# Reading a nanobody interface one swap at a time

The surface covered by this nanobody consisted of largely nonpolar helical faces and a neighboring loop on a DNA-binding response regulator from Actinomycetota. All structures and outcomes here were computed rather than measured, and real binding may differ.

Target sequence: MDDPSSAPSRQAPREATAPSRETPREVTVVLADDHLVVRAGMRLLLAQDPAFRIVAESATVPDTLEAVRRTRPRVLVLDLTMAGTSSLPVIPALLAASPDTRILVLTMQEDPAFAREALRTGAAGYLLKEAAAEELRAAAHQVADGATYVQPVLGARLAVETPGSADQESLTTREAEVLSLLALGHTNQEIARQLYVSVRTVESHRARIRDKLGKDSRAELIAAARERGLVA

Starting nanobody: EVQLLESGGGEVQPGGSLRLSCAASGFTFSSSYNHWYRQAPGKQREWVSTILDDGSKYYAESVKGRFTISRDNAKNTLYLQMSSLRAEDTAVYYCARSPPVYQFRLVWGQGTLVTVKP

Backbone model:
């Protein structure tokens, strides 16, 4: 203890061990996902490596915040959706509760815009659940060691889709979402509700889609969505 | 339509106080997380505070002890009581609400400017 106003401690003279100073570090883990099967699968995968110790599990955002505050894990494995609510906006609060915790997002969401947002808000890694059997242990070790983990395919897409790129013929992510819902037959009201925006905002996106594609009829929009791989 | 409108910004002296409000209209979201963010000139938007649906409150370290988030669910209004303001608190302040499960993007207000004079 270097601060004499704090509780006394003998940790100040801590010395390195014998000449072979390389000791495996324990990685404490909190698992946050509201699906019992996913958590059971994560337990099995992590148990194959004795470096991991699961210190808590949680199924909701409030329980996750409490577990992280209490246990201050080295790694938080965090699903983007728990109990009907997105976890992404709460990443800053999780980091405020335990600043040294590394957040590895583990999710079904393949859209690189989610990965971009998670990393921008402070996640240390982003892993698809379908890759977890092969990648979870390595990803957790990498983020625990201070590295960032993103699957190579998502990393390539993040680099290509950098928000500052000038691309007058490309739809933005939000415009592509609107186009796919239009092609499926949703009304502006339904799209607004599903995308959490106003009807006026949906109308604005539709105008931009029309301007970029030169198309406005439903048949044309369906064809454009299929050409872009947004619908079957 | 869900629309968020911030108010209560303005100029203050160091050490002063302001109360920001964020009124929501349009769709009513009965269980939601609510947030304040801010963006200083030339900086990226940064998280300030979050209030959860159960009323639990969380703060960035830079504002802890000086700012208080609160919510009036009957009025669909979010508040940020700011005290002991410093020059580095100068920023456009934004309220935000968490999205439904099939989305990731926050629903943002237009922002209100807070200027703390040197």
């Amino acid at each position: 203890m270097d601060d004499p106003s704090s509780a006394p401690s003998r940790q100040a003279p801590r010395e390195a061990t014998a000449p072979s100073r390389e000791t495996p570090r324990e990685v404490t883990v909190v698992l946050a996902d509201d699906h019992l099967v996913v958590r059971a699968g994560m337990r099995l995968l992590l148990a194959q490596d004795p470096a991991f110790r699961i210190v808590a599990e949680s199924a909701t955002v409030p329980d996750t915040l409490e577990a992280v505050r209490r246990t201050r894990p080295r790694v938080l494995v965090l699903d983007l959706t728990m109990a009907g609510t997105s976890s992404l906006p709460v990443i800053p609060a999780l980091l405020a509760a335990s600043p040294d915790t590394r957040i590895l997002v583990l999710t079904m969401q393949e859209d690189p815009a989610f990965a971009r947002e998670a990393l921008r808000t402070g996640a240390a890694g982003y892993l698809l659940k379908e890759a977890a059997a092969e990648e979870l242990r390595a990803a957790a070790h990498q983020v625990a060691d201070g590295a960032t983990y993103v699957q190579p395919v998502l990393g390539a897409r993040l680099a290509v889709e950098t928000p500052g790129s000038a691309d007058q013929e490309s739809l933005t992510t939000r415009e592509a979402e609107v186009l796919s819902l239009l092609a499926l037959g949703h009304t502006n009201q339904e799209i607004a509700r599903q995308l959490y925006v106003s009807v006026r905002t949906v109308e604005s996106h539709r105008a931009r889609i029309r301007d970029k594609l030169g198309k406005d009829s439903r048949a044309e929009l369906i064809a454009a969505a299929r050409e872009r791989g947004l619908v079957a | 339509e869900v629309q968020l409108l911030e108010s209560g910004g303005g100029e203050v002296q160091p050490g002063g106080s302001l109360r920001l409000s964020c009124a929501a209209s349009g769709f009513t979201f009965s269980s939601s997380y609510n947030h304040w963010y801010r963006q200083a000139p030339g900086k990226q938007r940064e998280w300030v505070s979050t209030i959860l649906d159960d009323g639990s409150k969380y703060y960035a370290e830079s504002v802890k002890g000086r700012f208080t988030i609160s919510r009036d669910n009957a009025k669909n209004t979010l508040y940020l009581q700011m005290s002991s303001l410093r020059a580095e608190d100068t920023a456009v302040y934004y309220c935000a609400r968490s999205p439904p499960v099939y989305q990731f993007r926050l629903v943002w207000g237009q922002g209100t400017l807070v200027t703390v004079k040197p």

Residues are numbered sequentially along each chain, without an antibody numbering scheme. At the start, binder Tyr33 in CDR1, Leu52 and Tyr58 in CDR2, and framework Trp47 covered the target helices bearing Val61 and Ala93. From CDR3, Val101 met target Gly84, while Phe104 reached the helix bearing target Phe114. Each mutant was made from, and compared with, the best design so far, called the working design.

## The CDR2 contact and the CDR3 loop

The predicted affinity of the leucine 52 to threonine mutant came out far behind the starting design. Binder Leu52 had rested against target Val61, Pro62 and Leu65, and the mutant could not be placed reliably. Shorter and more polar, threonine probably covered this greasy patch poorly. Leucine stayed.

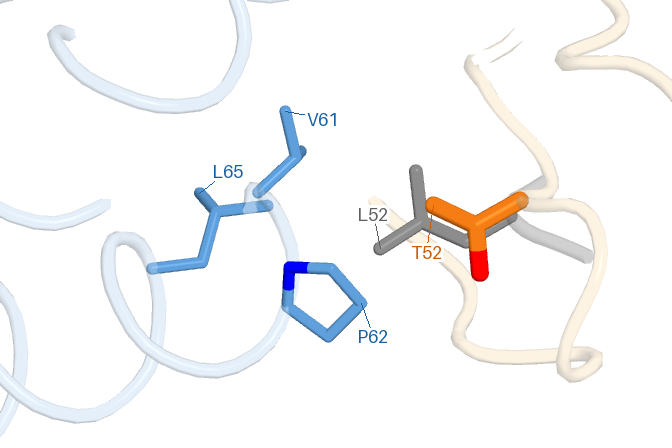
Leucine 52 to threonine, with the old side chain gray, the new one orange, and target Val61, Pro62 and Leu65 blue. These views use one predicted model apiece and draw its polar contacts as dashes; a bond that most other predictions lack is treated as absent in the text.

Once valine 101 to leucine was in the sequence, computed affinity was much lower. Binder Val101 had leaned on target Gly84, but with leucine no dependable arrangement emerged. Both side chains are nonpolar, so the likelier problem was extra bulk close to the target loop.

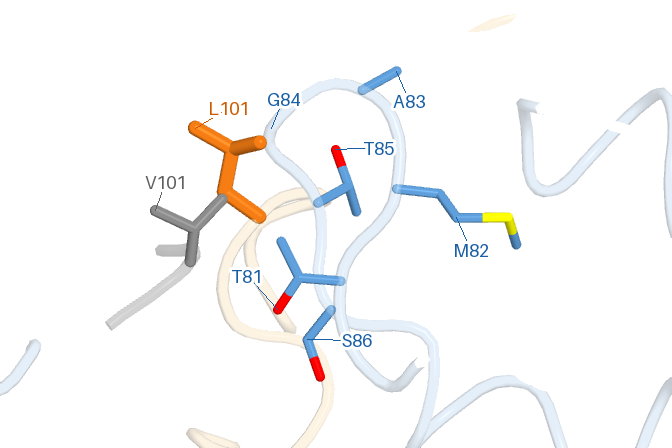
Valine 101 to leucine, beside the target stretch from Thr81 to Ser86.

Modeling suggested that, upon changing proline 100 to asparagine, the binder lost much of its affinity. Binder Pro100 had made no lasting contact, yet the mutant had no clear position on the target. Proline restricts the backbone, and it may have held CDR3 in a useful shape.

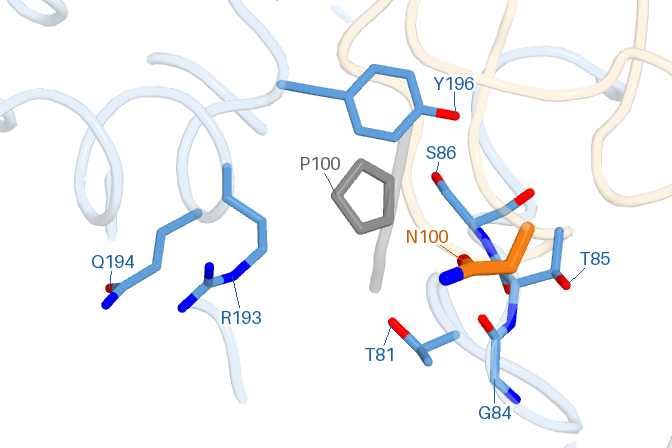
Proline 100 to asparagine, with target residues including Thr81, Gly84, Thr85 and Ser86.

Set against the working design, the tyrosine 102 to histidine mutant came out ahead in predicted affinity. Both rings only grazed target Phe114, although the binder shifted after the swap. The contacts did not explain the gain. His102 was carried forward.

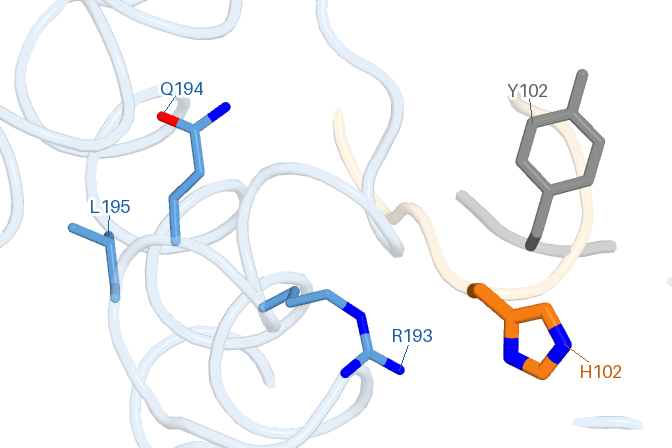
Tyrosine 102 to histidine, with target Arg193, Gln194 and Leu195.

With serine 98 to alanine in place, expected affinity was far lower. Binder Ser98 had sat against target Pro89, whereas the mutant's placement was uncertain. Alanine lacks only the hydroxyl, which suggests that this group mattered, perhaps in supporting the base of CDR3.

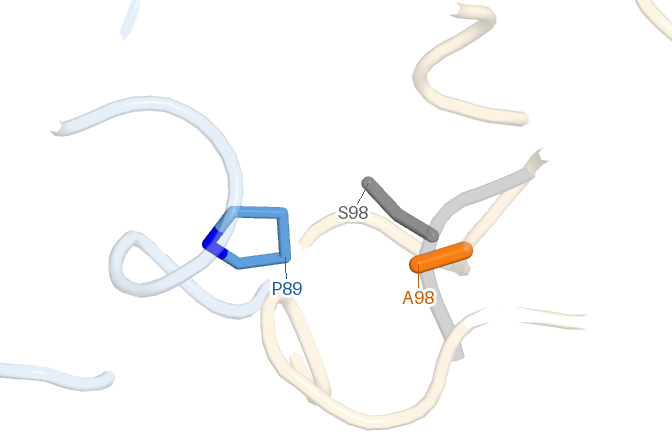
Serine 98 to alanine, beside target Pro89.

## CDR1 and the flanks of CDR3

Upon the swap of tyrosine 33 to tryptophan, the binder was predicted to lose a great deal of affinity. Binder Tyr33 had contacted target Val61, Thr85 and Val90, with a hydrogen bond to Thr85. Tryptophan gave no convincing complex, possibly because its larger ring did not fit or because it lacked the hydroxyl.

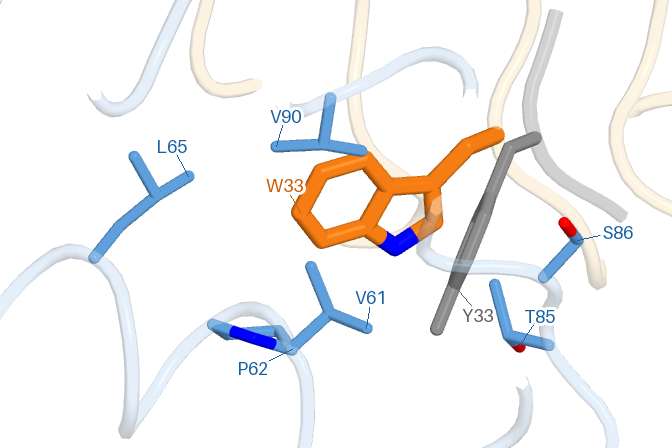
Tyrosine 33 to tryptophan, with target residues including Val61, Thr85 and Val90.

The modeled affinity of the arginine 105 to proline mutant fell behind that of the working design. Binder Arg105 had no consistent partner on the target, while proline met target Leu88, Pro89 and Phe114. However, the binder moved, and its Phe104 lost contact with target Glu117. The new contacts may not have repaid that disturbance, and arginine was kept.

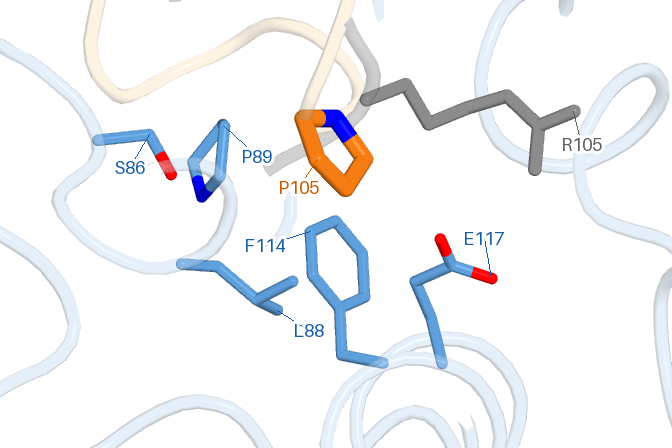
Arginine 105 to proline, with target Ser86, Leu88, Pro89, Phe114 and Glu117.

Once proline 99 to glutamate was introduced, predicted affinity was much lower. Binder Pro99 had only brushed target Pro89, and the mutant could not be positioned with confidence. The swap could have loosened the loop while bringing a charge near a nonpolar surface.

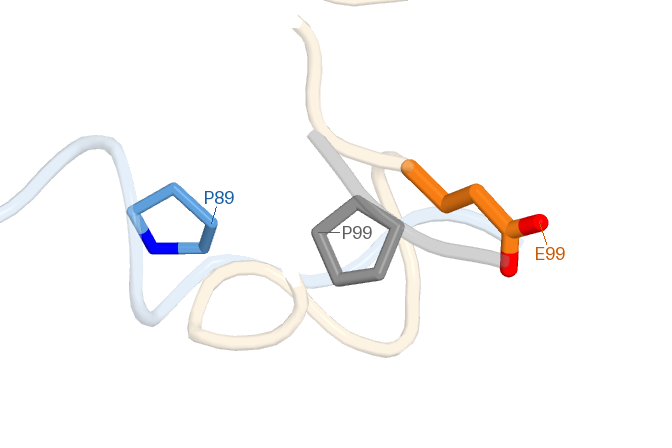
Proline 99 to glutamate, beside target Pro89.

## The CDR3 turn and the interface tyrosines

Modeling indicated that, with valine 101 to glycine, the binder gained affinity. Where valine had rested on target Gly84, glycine formed a backbone-to-backbone hydrogen bond with it. The binder shifted, and its His102 gained contact with target Thr81. Removing the side chain plausibly let the two backbones approach, which would also fit the earlier loss with leucine. Gly101 joined His102 in the working design.

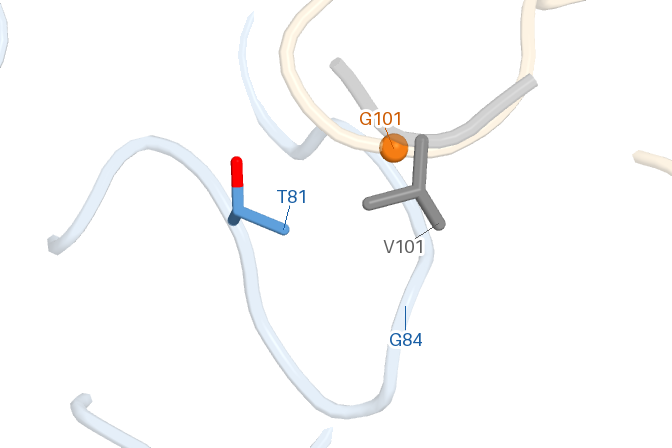
Valine 101 to glycine, with target Thr81 and Gly84.

The computed affinity of the tyrosine 58 to phenylalanine mutant came out far behind this new working design. Binder Tyr58 had lain against target Leu65, Arg69, Ala93 and Ala97, and had hydrogen-bonded to Arg69. Phenylalanine yielded no reliable complex. It keeps the ring but lacks the hydroxyl, so losing that polar contact was a likely cause.

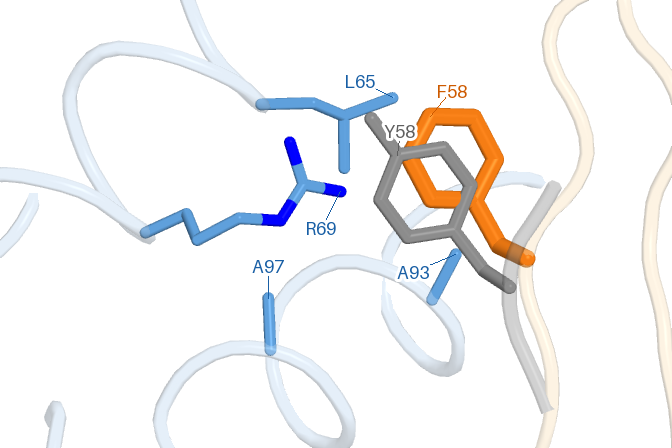
Tyrosine 58 to phenylalanine, with target Leu65, Arg69, Ala93 and Ala97.

With proline 99 to leucine in the sequence, expected affinity was sharply lower. Binder Pro99 had lightly touched target Ser86 and Pro89, and leucine left the binding geometry unresolved. Since both a charged and a nonpolar replacement fared badly, proline's compact, constrained shape seemed to matter more than polarity.

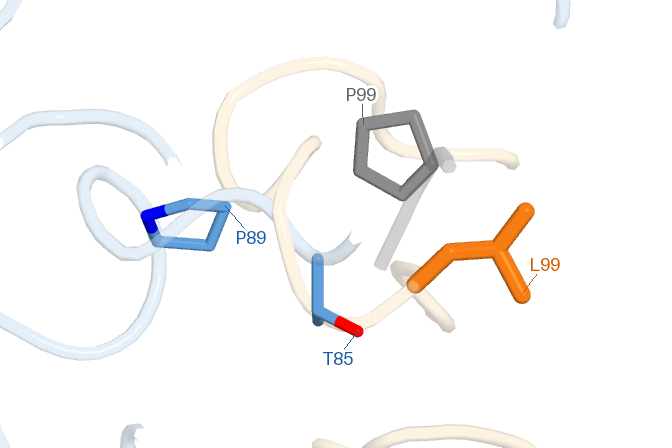
Proline 99 to leucine, with target Thr85 and Pro89.

Modeling suggested that changing tyrosine 33 to aspartate cost the binder much of its affinity. The tyrosine ring had covered target Val61, Thr85 and Val90, but the mutant found no well-defined position. A short, charged side chain was probably a poor partner for the two valines.

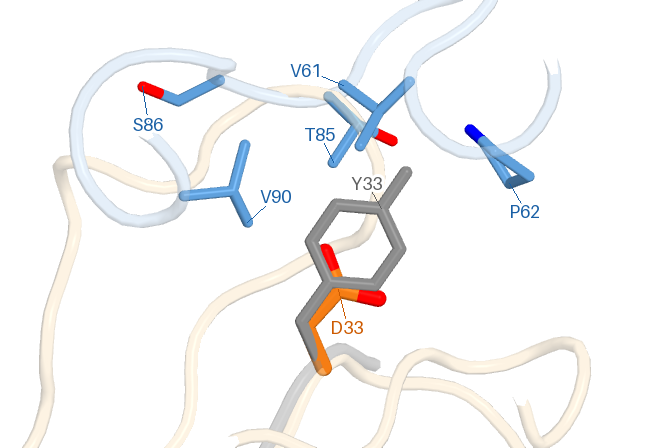
Tyrosine 33 to aspartate, with target Val61, Pro62, Thr85, Ser86 and Val90.

Tyrosine 33 to tryptophan, now tried alongside Gly101, came out far behind the working design in predicted affinity. Tyrosine's contacts with target Val61, Thr85 and Val90 again gave way to an uncertain placement. This time the working design had shown no hydrogen bond from Tyr33, so ring size and shape offered the better explanation across the swaps at this position.

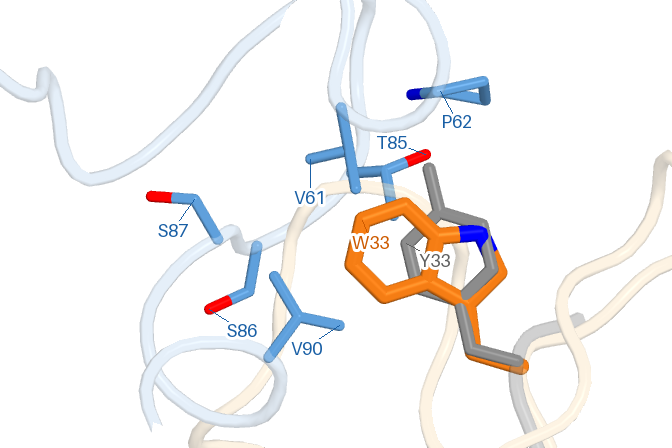
Tyrosine 33 to tryptophan, with target residues including Val61, Thr85, Ser87 and Val90.

## CDR3 between the target loop and helices

Once phenylalanine 104 to methionine was in place, computed affinity was about unchanged. Binder Phe104 had nestled against target Leu88, Ala113, Phe114 and Glu117. In a shifted complex, methionine kept target Phe114 and otherwise met Leu80, Ser86 and Gln109. The flexible nonpolar chain apparently traded one set of contacts for a comparable one. The working design retained phenylalanine.

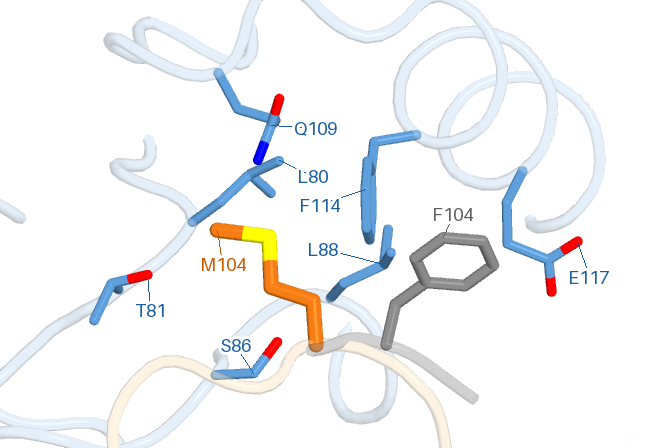
Phenylalanine 104 to methionine, with target residues including Leu80, Leu88, Gln109 and Phe114.

Upon the swap of histidine 102 to proline, the binder was predicted to gain affinity. Histidine had contacted and hydrogen-bonded to target Thr81, whereas proline only skimmed target Thr81, Gly84, Ser86 and Phe114. Contacts alone did not account for the gain. The progression from tyrosine through histidine to proline suggested a preference for smaller residues, and proline may also have stiffened the turn. Pro102 was carried forward.

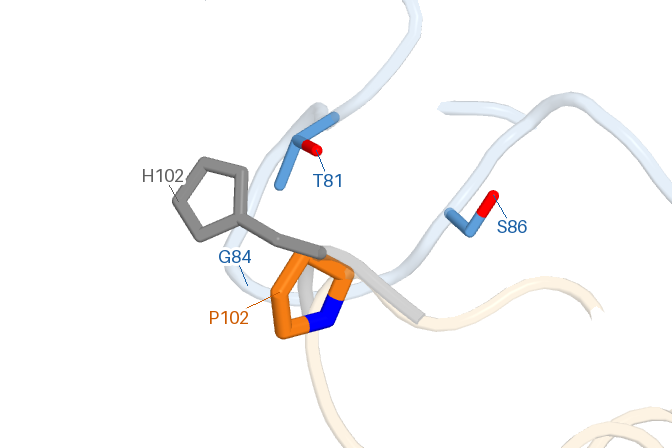
Histidine 102 to proline, with target Thr81, Gly84 and Ser86.

The modeled affinity of the serine 98 to isoleucine mutant trailed far behind the working design. Binder Ser98 had made only glancing contact with target Pro89, and isoleucine produced no trustworthy arrangement. Crowding was possible, but the smaller alanine had also fared badly, pointing to the lost hydroxyl as a shared cause.

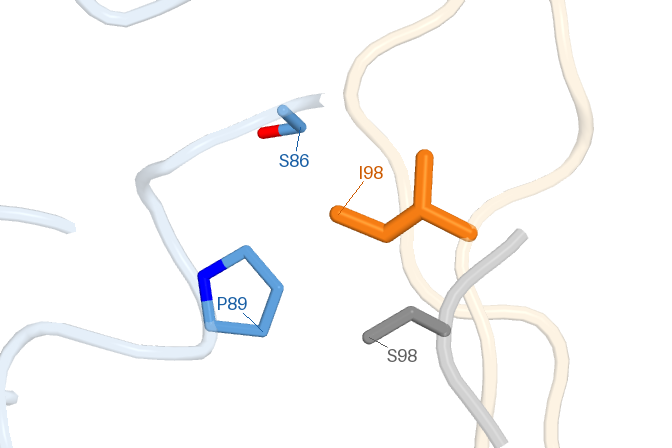
Serine 98 to isoleucine, with target Ser86 and Pro89.

## The whole interface

The best design overall differed from the start by valine 101 to glycine and tyrosine 102 to proline. Its predicted affinity was far higher than that of the starting nanobody, and its interface was modeled with confidence.

Final nanobody: EVQLLESGGGEVQPGGSLRLSCAASGFTFSSSYNHWYRQAPGKQREWVSTILDDGSKYYAESVKGRFTISRDNAKNTLYLQMSSLRAEDTAVYYCARSPPGPQFRLVWGQGTLVTVKP

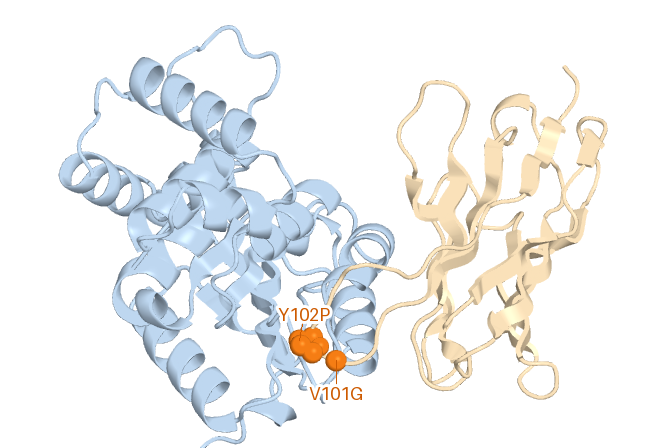
The final complex, with the target pale blue, the binder pale orange, and the side chains that differ from the start as orange spheres.

On the helices, the predictions favored well-fitted aromatic and nonpolar side chains. Binder Tyr33 covered target Val61 and Val90, Leu52 covered target Val61, Pro62 and Leu65, and Tyr58 spanned target Leu65 and Ala93. Binder position 104 accepted phenylalanine or methionine against target Phe114. Binder Trp47, Asp54 and Leu106 also made contacts but were never varied.

At the target loop, the predictions favored a compact CDR3, with binder Gly101 hydrogen-bonding to the backbone of target Gly84 and Ser86, prolines at 99, 100 and 102, and serine at 98. They disfavored bulk at binder position 101, proline at 105, threonine at 52, a larger ring or a negative charge at 33, and removal of the hydroxyl at 58 or 98. They also argued against replacing binder Pro99 or Pro100, however little those residues touched the target.